Biochemist: The target is a gibberellin regulated protein from flowering plants, possibly just one domain of it, and the binder is an antibody Fv. Where is the site?

Target: MLSEKAKELENPSGPIHKEGGEGSLTIGQCPAACNVRCSATSHKKPCLFYCNYCCNKCLCVPSGTYGHKEECPCYNNWKTQEGGPKCP

Starting antibody: VH: EVQLLESGGGLVQPGGSLRLSCAASGFTISNYYMMWVRQAPGKGLEWVSGIAVSSSYTVYADSVKGRFTISRDNSKNTLYLQMNSLRAEDTAVYYCAYEDIDVDGDEFKVIWGQGTMVTVSS VL: DIQMTQSPSTLSASVGDRVTITCRASQSVLELLAWYQQKPGKAPKLLIYKASTLASGVPSRFSGSGSGTEFTLTISSLQPDDFATYYCQQSLQYYTFGQGTKVEIK

Structural biologist: It spans a helical face and the C-terminal loop. All structures and binding effects here are model predictions, and experiments might show otherwise. Antibody residues carry HC or LC for heavy or light chain, and unprefixed residues are the target's. Numbering runs sequentially along each chain.

Biochemist: What happens with HC p.Val53Pro and p.Val103Phe plus LC p.Leu92Phe and p.Gln93Met?

Structural biologist: That design ranks higher and becomes the baseline. HC Phe103 keeps valine's contacts with Tyr50 and Lys86 and also reaches Thr80, while LC Met93 adds Gly28 to Ile27. HC Pro53 trades Trp78 for Cys74, and LC Phe92 stays against Pro31 and Asn52. Broader packing may help, but no single substitution can take the credit.

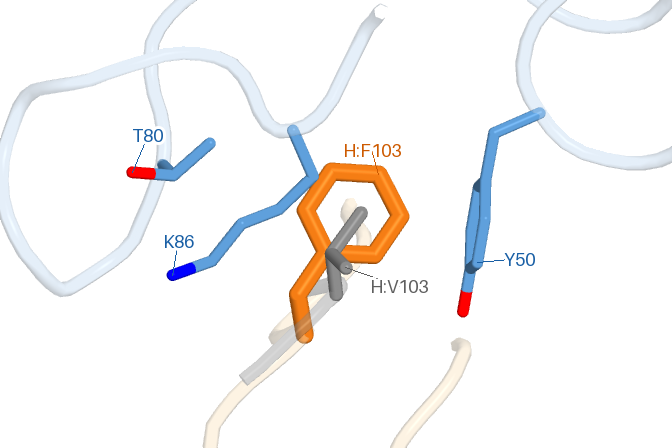
HC p.Val103Phe, with the old side chain gray, the new one orange, and target Tyr50, Thr80 and Lys86 blue. Dashes in these pictures mark polar contacts in a single prediction; some don't hold up in repeat predictions, and the text doesn't count them.

Biochemist: And HC p.Tyr57Gln and p.Lys109Glu with LC p.Ser91Ile?

Structural biologist: It ranks far lower, so the baseline stands. HC Tyr57 lies against Gly23, Cys58 and Leu59 and hydrogen-bonds to the target backbone, whereas glutamine keeps only the Cys58 packing. LC Ile91 gains Tyr53, and neither residue at HC 109 makes a lasting target contact.

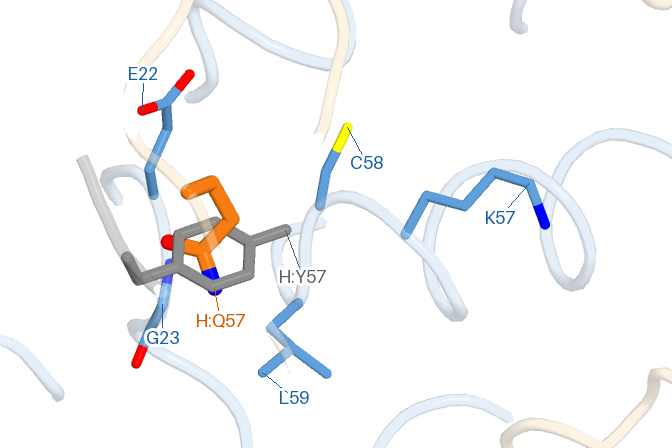
HC p.Tyr57Gln beside Gly23, Lys57, Cys58 and Leu59.

Biochemist: What about HC p.Pro53Ile and p.Glu99Leu?

Structural biologist: The pair is predicted to destabilize the complex greatly. HC Glu99, in CDR-H3, hydrogen-bonds to Tyr53 and forms a salt bridge with Lys57, and a leucine side chain can do neither. No reliable pose emerges, so that explanation is tentative.

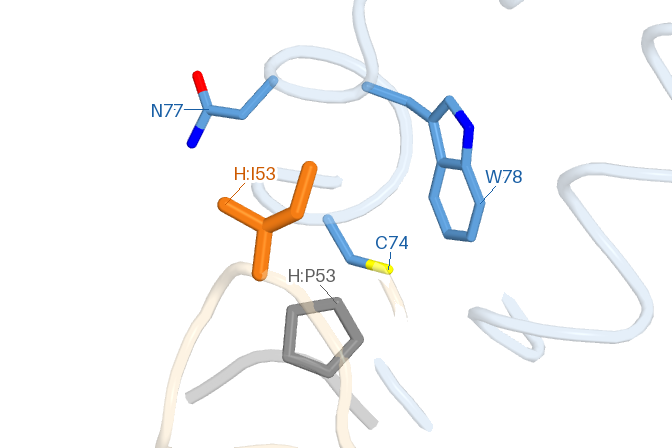
HC p.Pro53Ile near Cys74, Asn77 and Trp78.

Biochemist: How do HC p.Asn31Thr and p.Lys109Glu fare with LC p.Ser91Ile?

Structural biologist: They rank far below the baseline. Threonine at HC 31 only grazes Lys79, where asparagine packed, and HC Asp104 loses its salt bridge to Lys86. LC Ile91 again picks up Tyr53.

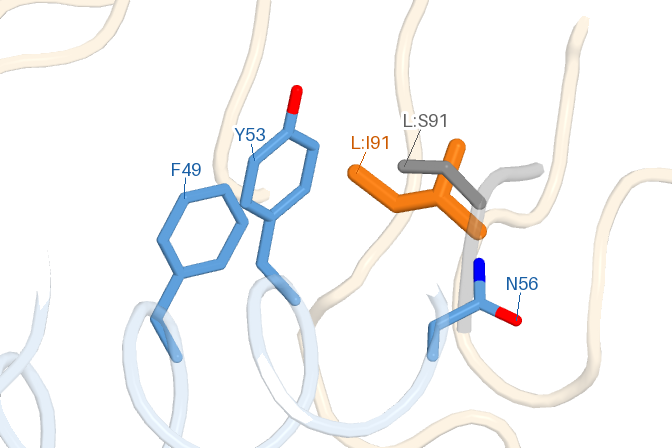
LC p.Ser91Ile with Phe49, Tyr53 and Asn56.

Biochemist: And HC p.Lys109Glu with p.Val110Thr?

Structural biologist: This too ranks much lower. Neither position steadily touches the target, yet the pose moves and salt bridges to Lys57 and Lys86 disappear. Replacing a lysine with glutamate in the already acidic CDR-H3 may disturb the loop's shape.

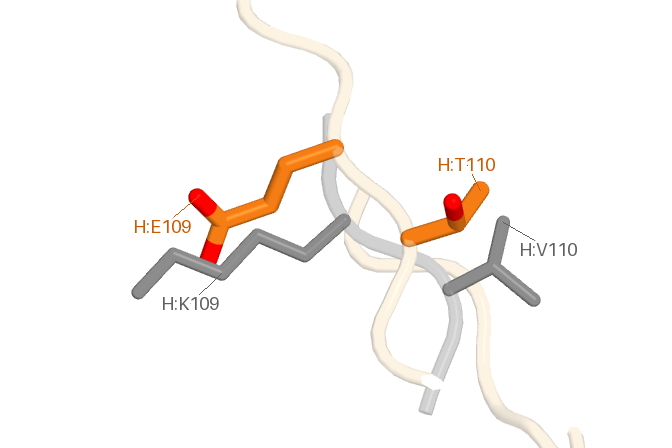
HC p.Lys109Glu and p.Val110Thr, with no target residue near enough to draw.

Biochemist: What of HC p.Tyr57Gln and p.Gly105Lys with LC p.Ser91Ile?

Structural biologist: Together they are predicted to stabilize the complex, and all three enter the baseline. In a shifted pose, LC Ile91 lies against Phe49 and Tyr53, replacing serine's backbone hydrogen bond to Asn56. HC Asp100 gains a salt bridge to Lys86, while HC Glu99 loses its bridge to Lys57. HC Lys105 merely brushes Glu82, and HC Gln57 gives up most of tyrosine's contacts. The same glutamine and isoleucine fared badly alongside HC p.Lys109Glu, which suggests that CDR-H3 charge matters.

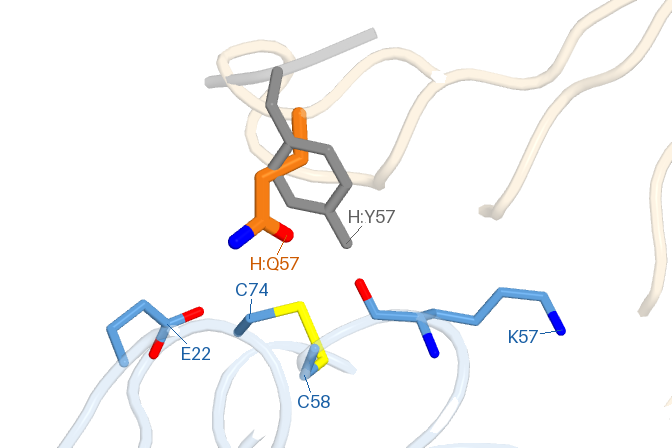
HC p.Tyr57Gln near Lys57 and Cys58, with the old binder laid onto the new pose.

Biochemist: How about HC p.Tyr33Met and p.Asp106Glu with LC p.Leu30Ile and p.Leu32Ile?

Structural biologist: That design ranks lower. LC 30 lets go of Pro31 and Asn52, and LC 32 loses Tyr53, while both HC positions keep their partners. Isoleucine branches closer to the backbone than leucine and may fit this helical face less well from CDR-L1.

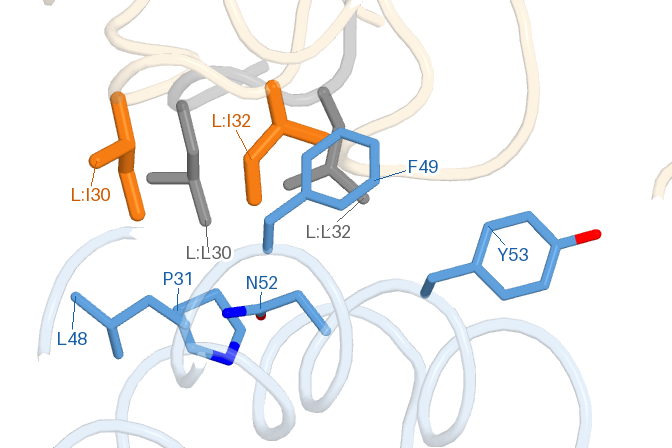
LC p.Leu30Ile and p.Leu32Ile with Pro31, Phe49, Asn52 and Tyr53.

Biochemist: And HC p.Tyr32Asp with p.Gln57Asn?

Structural biologist: It ranks higher, and both carry forward. Where tyrosine scarcely reached Lys86, HC Asp32 forms a salt bridge, joining HC Asp100 around that positive charge. HC Asn57 turns a marginal contact into a hydrogen bond to the Lys57 backbone, and HC Asn31 gains a backbone hydrogen bond to Trp78. Either substitution, or both, could be responsible.

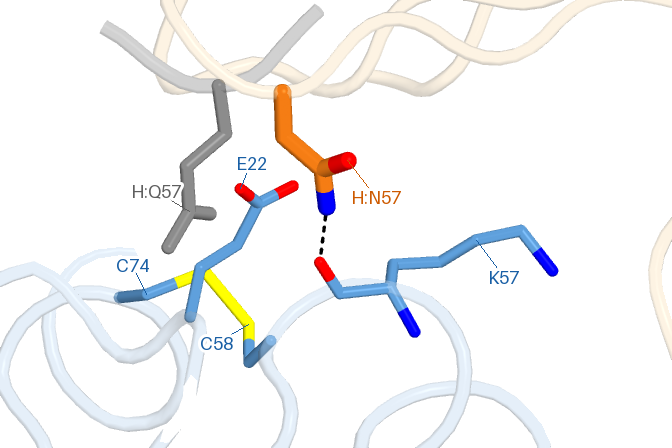
HC p.Gln57Asn beside Lys57 and Cys58.

Biochemist: What do HC p.Pro53Ile and LC p.Ile91Ser do?

Structural biologist: The ranking hardly moves, and the baseline stays. HC Ile53 adds Cys74 to the Trp78 contact, while LC Ser91 gives up Phe49 and Tyr53. These effects may cancel, or both may be small. Isoleucine being tolerated here also points toward HC p.Glu99Leu as the earlier problem.

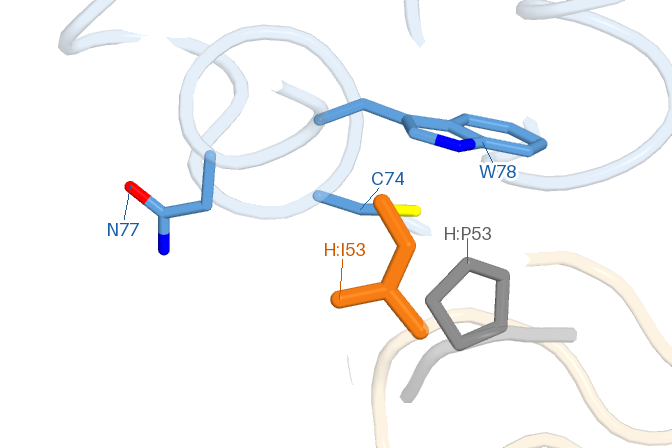
HC p.Pro53Ile beside Cys74, Asn77 and Trp78.

Biochemist: And HC p.Asn57Arg with LC p.Phe92Leu?

Structural biologist: It ranks about level and is not adopted. HC Arg57 hydrogen-bonds to the Asn56 and Lys57 backbones and reaches Leu59. LC Leu92 keeps Pro31 and gains Asn52, but stops packing against Ile27 and Asn56.

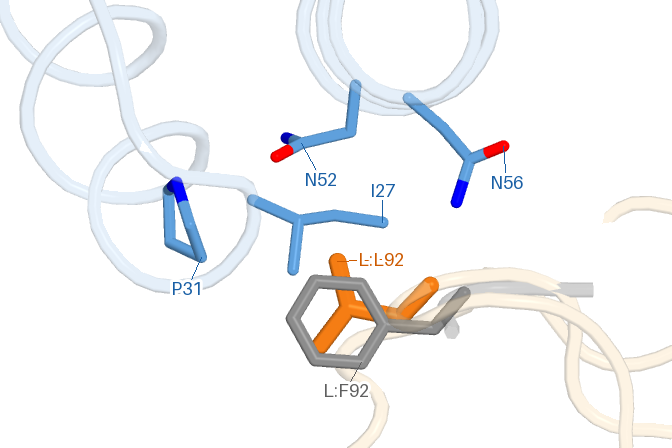
LC p.Phe92Leu with Ile27, Pro31, Asn52 and Asn56.

Biochemist: What about HC p.Phe103Leu, p.Asp104Asn and p.Phe108Pro with LC p.Phe92Leu?

Structural biologist: They are predicted to destabilize the complex severely. In the baseline, HC Phe103 nestles against Cys47, Tyr50, Cys87 and Pro88, and leucine retains only Tyr50. Proline at HC 108 abandons Phe49 and Tyr53, and HC Glu99 also loses Tyr53 as the antibody shifts. Removing those CDR-H3 rings is a plausible cause, though proline may also distort the loop.

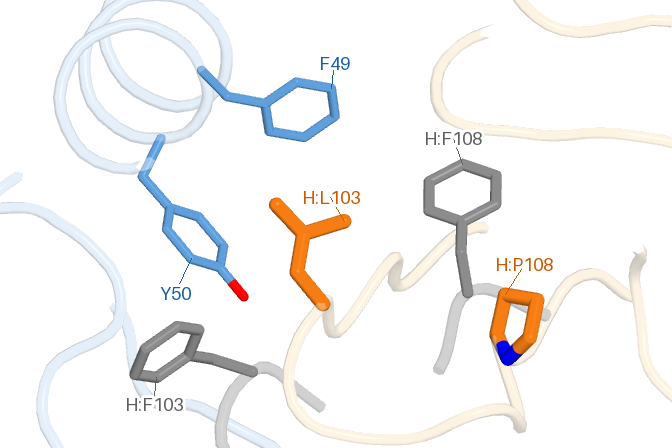
HC p.Phe103Leu and p.Phe108Pro near Phe49 and Tyr50, with the old binder laid onto the new pose.

Biochemist: How do LC p.Tyr49Asn and p.Tyr94Asp compare?

Structural biologist: They leave the ranking essentially unchanged, and neither is kept. The framework position LC 49 loses Phe49, and LC 94 loses Ile27. Those contacts may be dispensable, or offset by new ones such as HC Ala52 against Trp78.

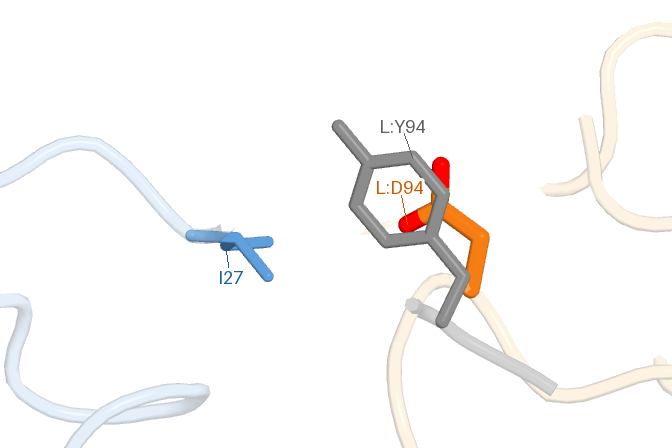
LC p.Tyr94Asp beside Ile27.

Biochemist: And HC p.Ser56Glu with p.Glu107Asp?

Structural biologist: That is another near tie, so the baseline holds. HC 56 stays clear of the target, and HC 107 bonds to Tyr50 through its backbone, which aspartate preserves.

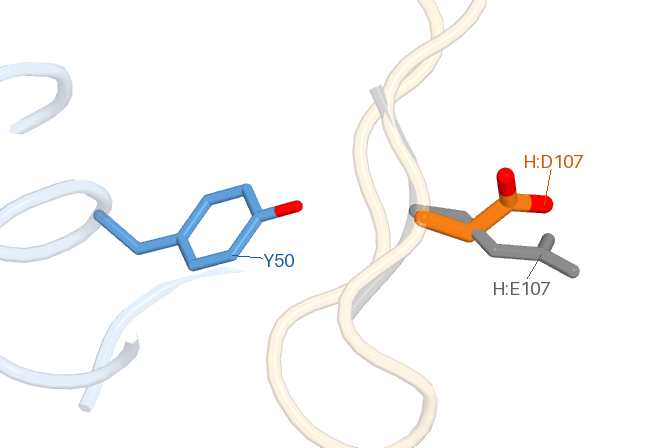
HC p.Glu107Asp beside Tyr50.

Biochemist: What of HC p.Ser56His, p.Asp102Asn and p.Asp106Glu with LC p.Met93Asp?

Structural biologist: The combination ranks lower. HC Glu106 keeps Pro46 but loses aspartate's hydrogen bond to Tyr50, perhaps because it is too long, and LC Ile91 slips off Tyr53. HC 102 still meets Thr80 and LC 93 still meets Ile27, although a charge may suit that nonpolar neighbor poorly.

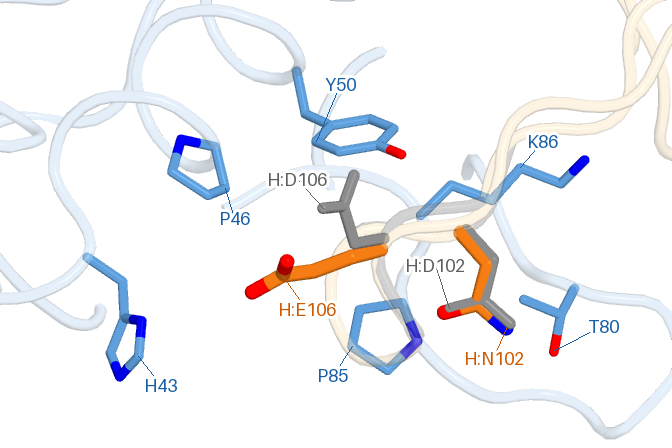
HC p.Asp102Asn and p.Asp106Glu with Pro46, Tyr50, Thr80 and Lys86.

Biochemist: And HC p.Phe103Tyr with p.Asp106Ala?

Structural biologist: These are predicted to destabilize the complex sharply. HC Ala106 loses both the Tyr50 hydrogen bond and the Pro46 packing. HC Tyr103 loses Cys87 and the backbone pairing with Lys86, possibly to accommodate its hydroxyl. Their contributions cannot be separated.

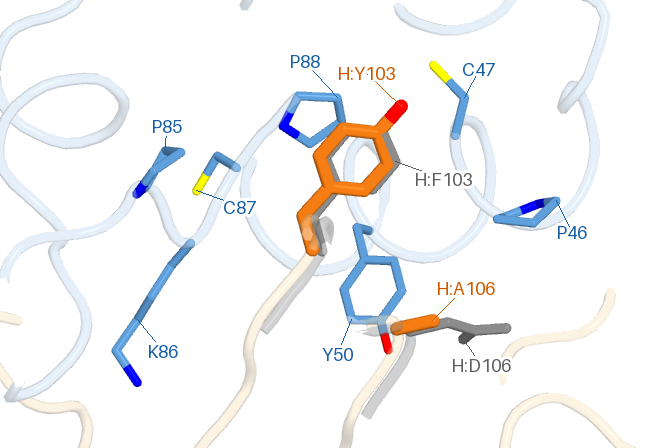
HC p.Phe103Tyr and p.Asp106Ala with Pro46, Tyr50, Lys86 and Cys87.

Biochemist: How about HC p.Asn31Tyr, p.Asn57Tyr and p.Phe108Gln?

Structural biologist: That design ranks far lower. HC Tyr31 preserves the backbone bond to Trp78, and HC Tyr57 adds Leu9, Cys58 and Leu59. However, HC Gln108 leaves Phe49 and Tyr53, the pose changes, and HC Phe103 loses Cys47 and Lys86. Extra contacts at the edge apparently cannot replace central aromatic packing.

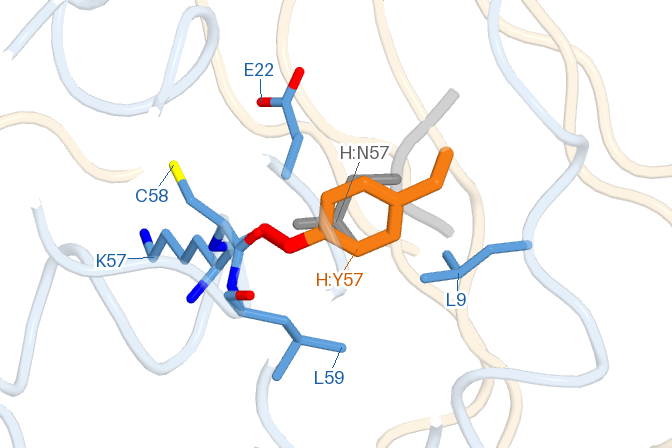
HC p.Asn57Tyr near Leu9, Lys57, Cys58 and Leu59, with the old binder laid onto the new pose.

Biochemist: Which design is best overall?

Structural biologist: The one carrying HC p.Tyr32Asp, p.Val53Pro, p.Tyr57Asn, p.Val103Phe and p.Gly105Lys, with LC p.Ser91Ile, p.Leu92Phe and p.Gln93Met. It ranks far higher than the start, and its interface is predicted with confidence.

Its sequence: VH: EVQLLESGGGLVQPGGSLRLSCAASGFTISNDYMMWVRQAPGKGLEWVSGIAPSSSNTVYADSVKGRFTISRDNSKNTLYLQMNSLRAEDTAVYYCAYEDIDFDKDEFKVIWGQGTMVTVSS VL: DIQMTQSPSTLSASVGDRVTITCRASQSVLELLAWYQQKPGKAPKLLIYKASTLASGVPSRFSGSGSGTEFTLTISSLQPDDFATYYCQQIFMYYTFGQGTKVEIK

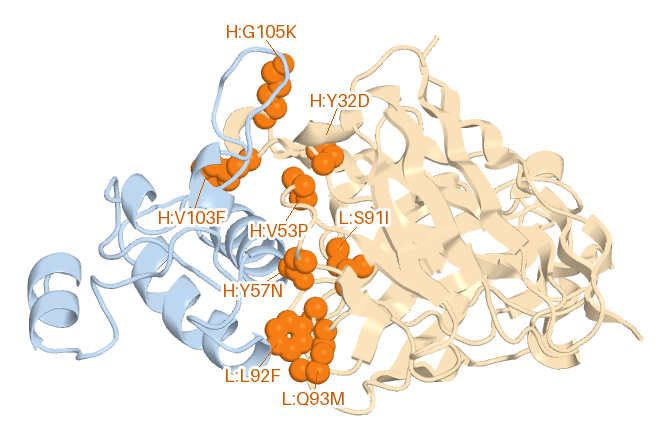
The whole final complex, with the target pale blue, the binder pale orange, and side chains that differ from the start as orange spheres.

Biochemist: So what does this target want from a binder?

Structural biologist: The predictions favor hydrophobic cover over Phe49, Tyr50 and Tyr53, supplied by HC Ile101, HC Phe103, HC Phe108 and LC Leu32, with LC Leu30 alongside. They also favor well-placed carboxylates: HC Glu99 at Tyr53, HC Asp106 at Tyr50, and HC Asp32 and HC Asp100 at Lys86. HC 53, 56 and 57 and LC 49, 91, 92 and 94 appear more permissive.

They disfavor replacing either CDR-H3 phenylalanine, lengthening or trimming HC Asp106, making HC 99 nonpolar, and putting glutamate at HC 109, even though that position has no steady target contact. Because the substitutions always come in groups, each of these preferences remains an inference.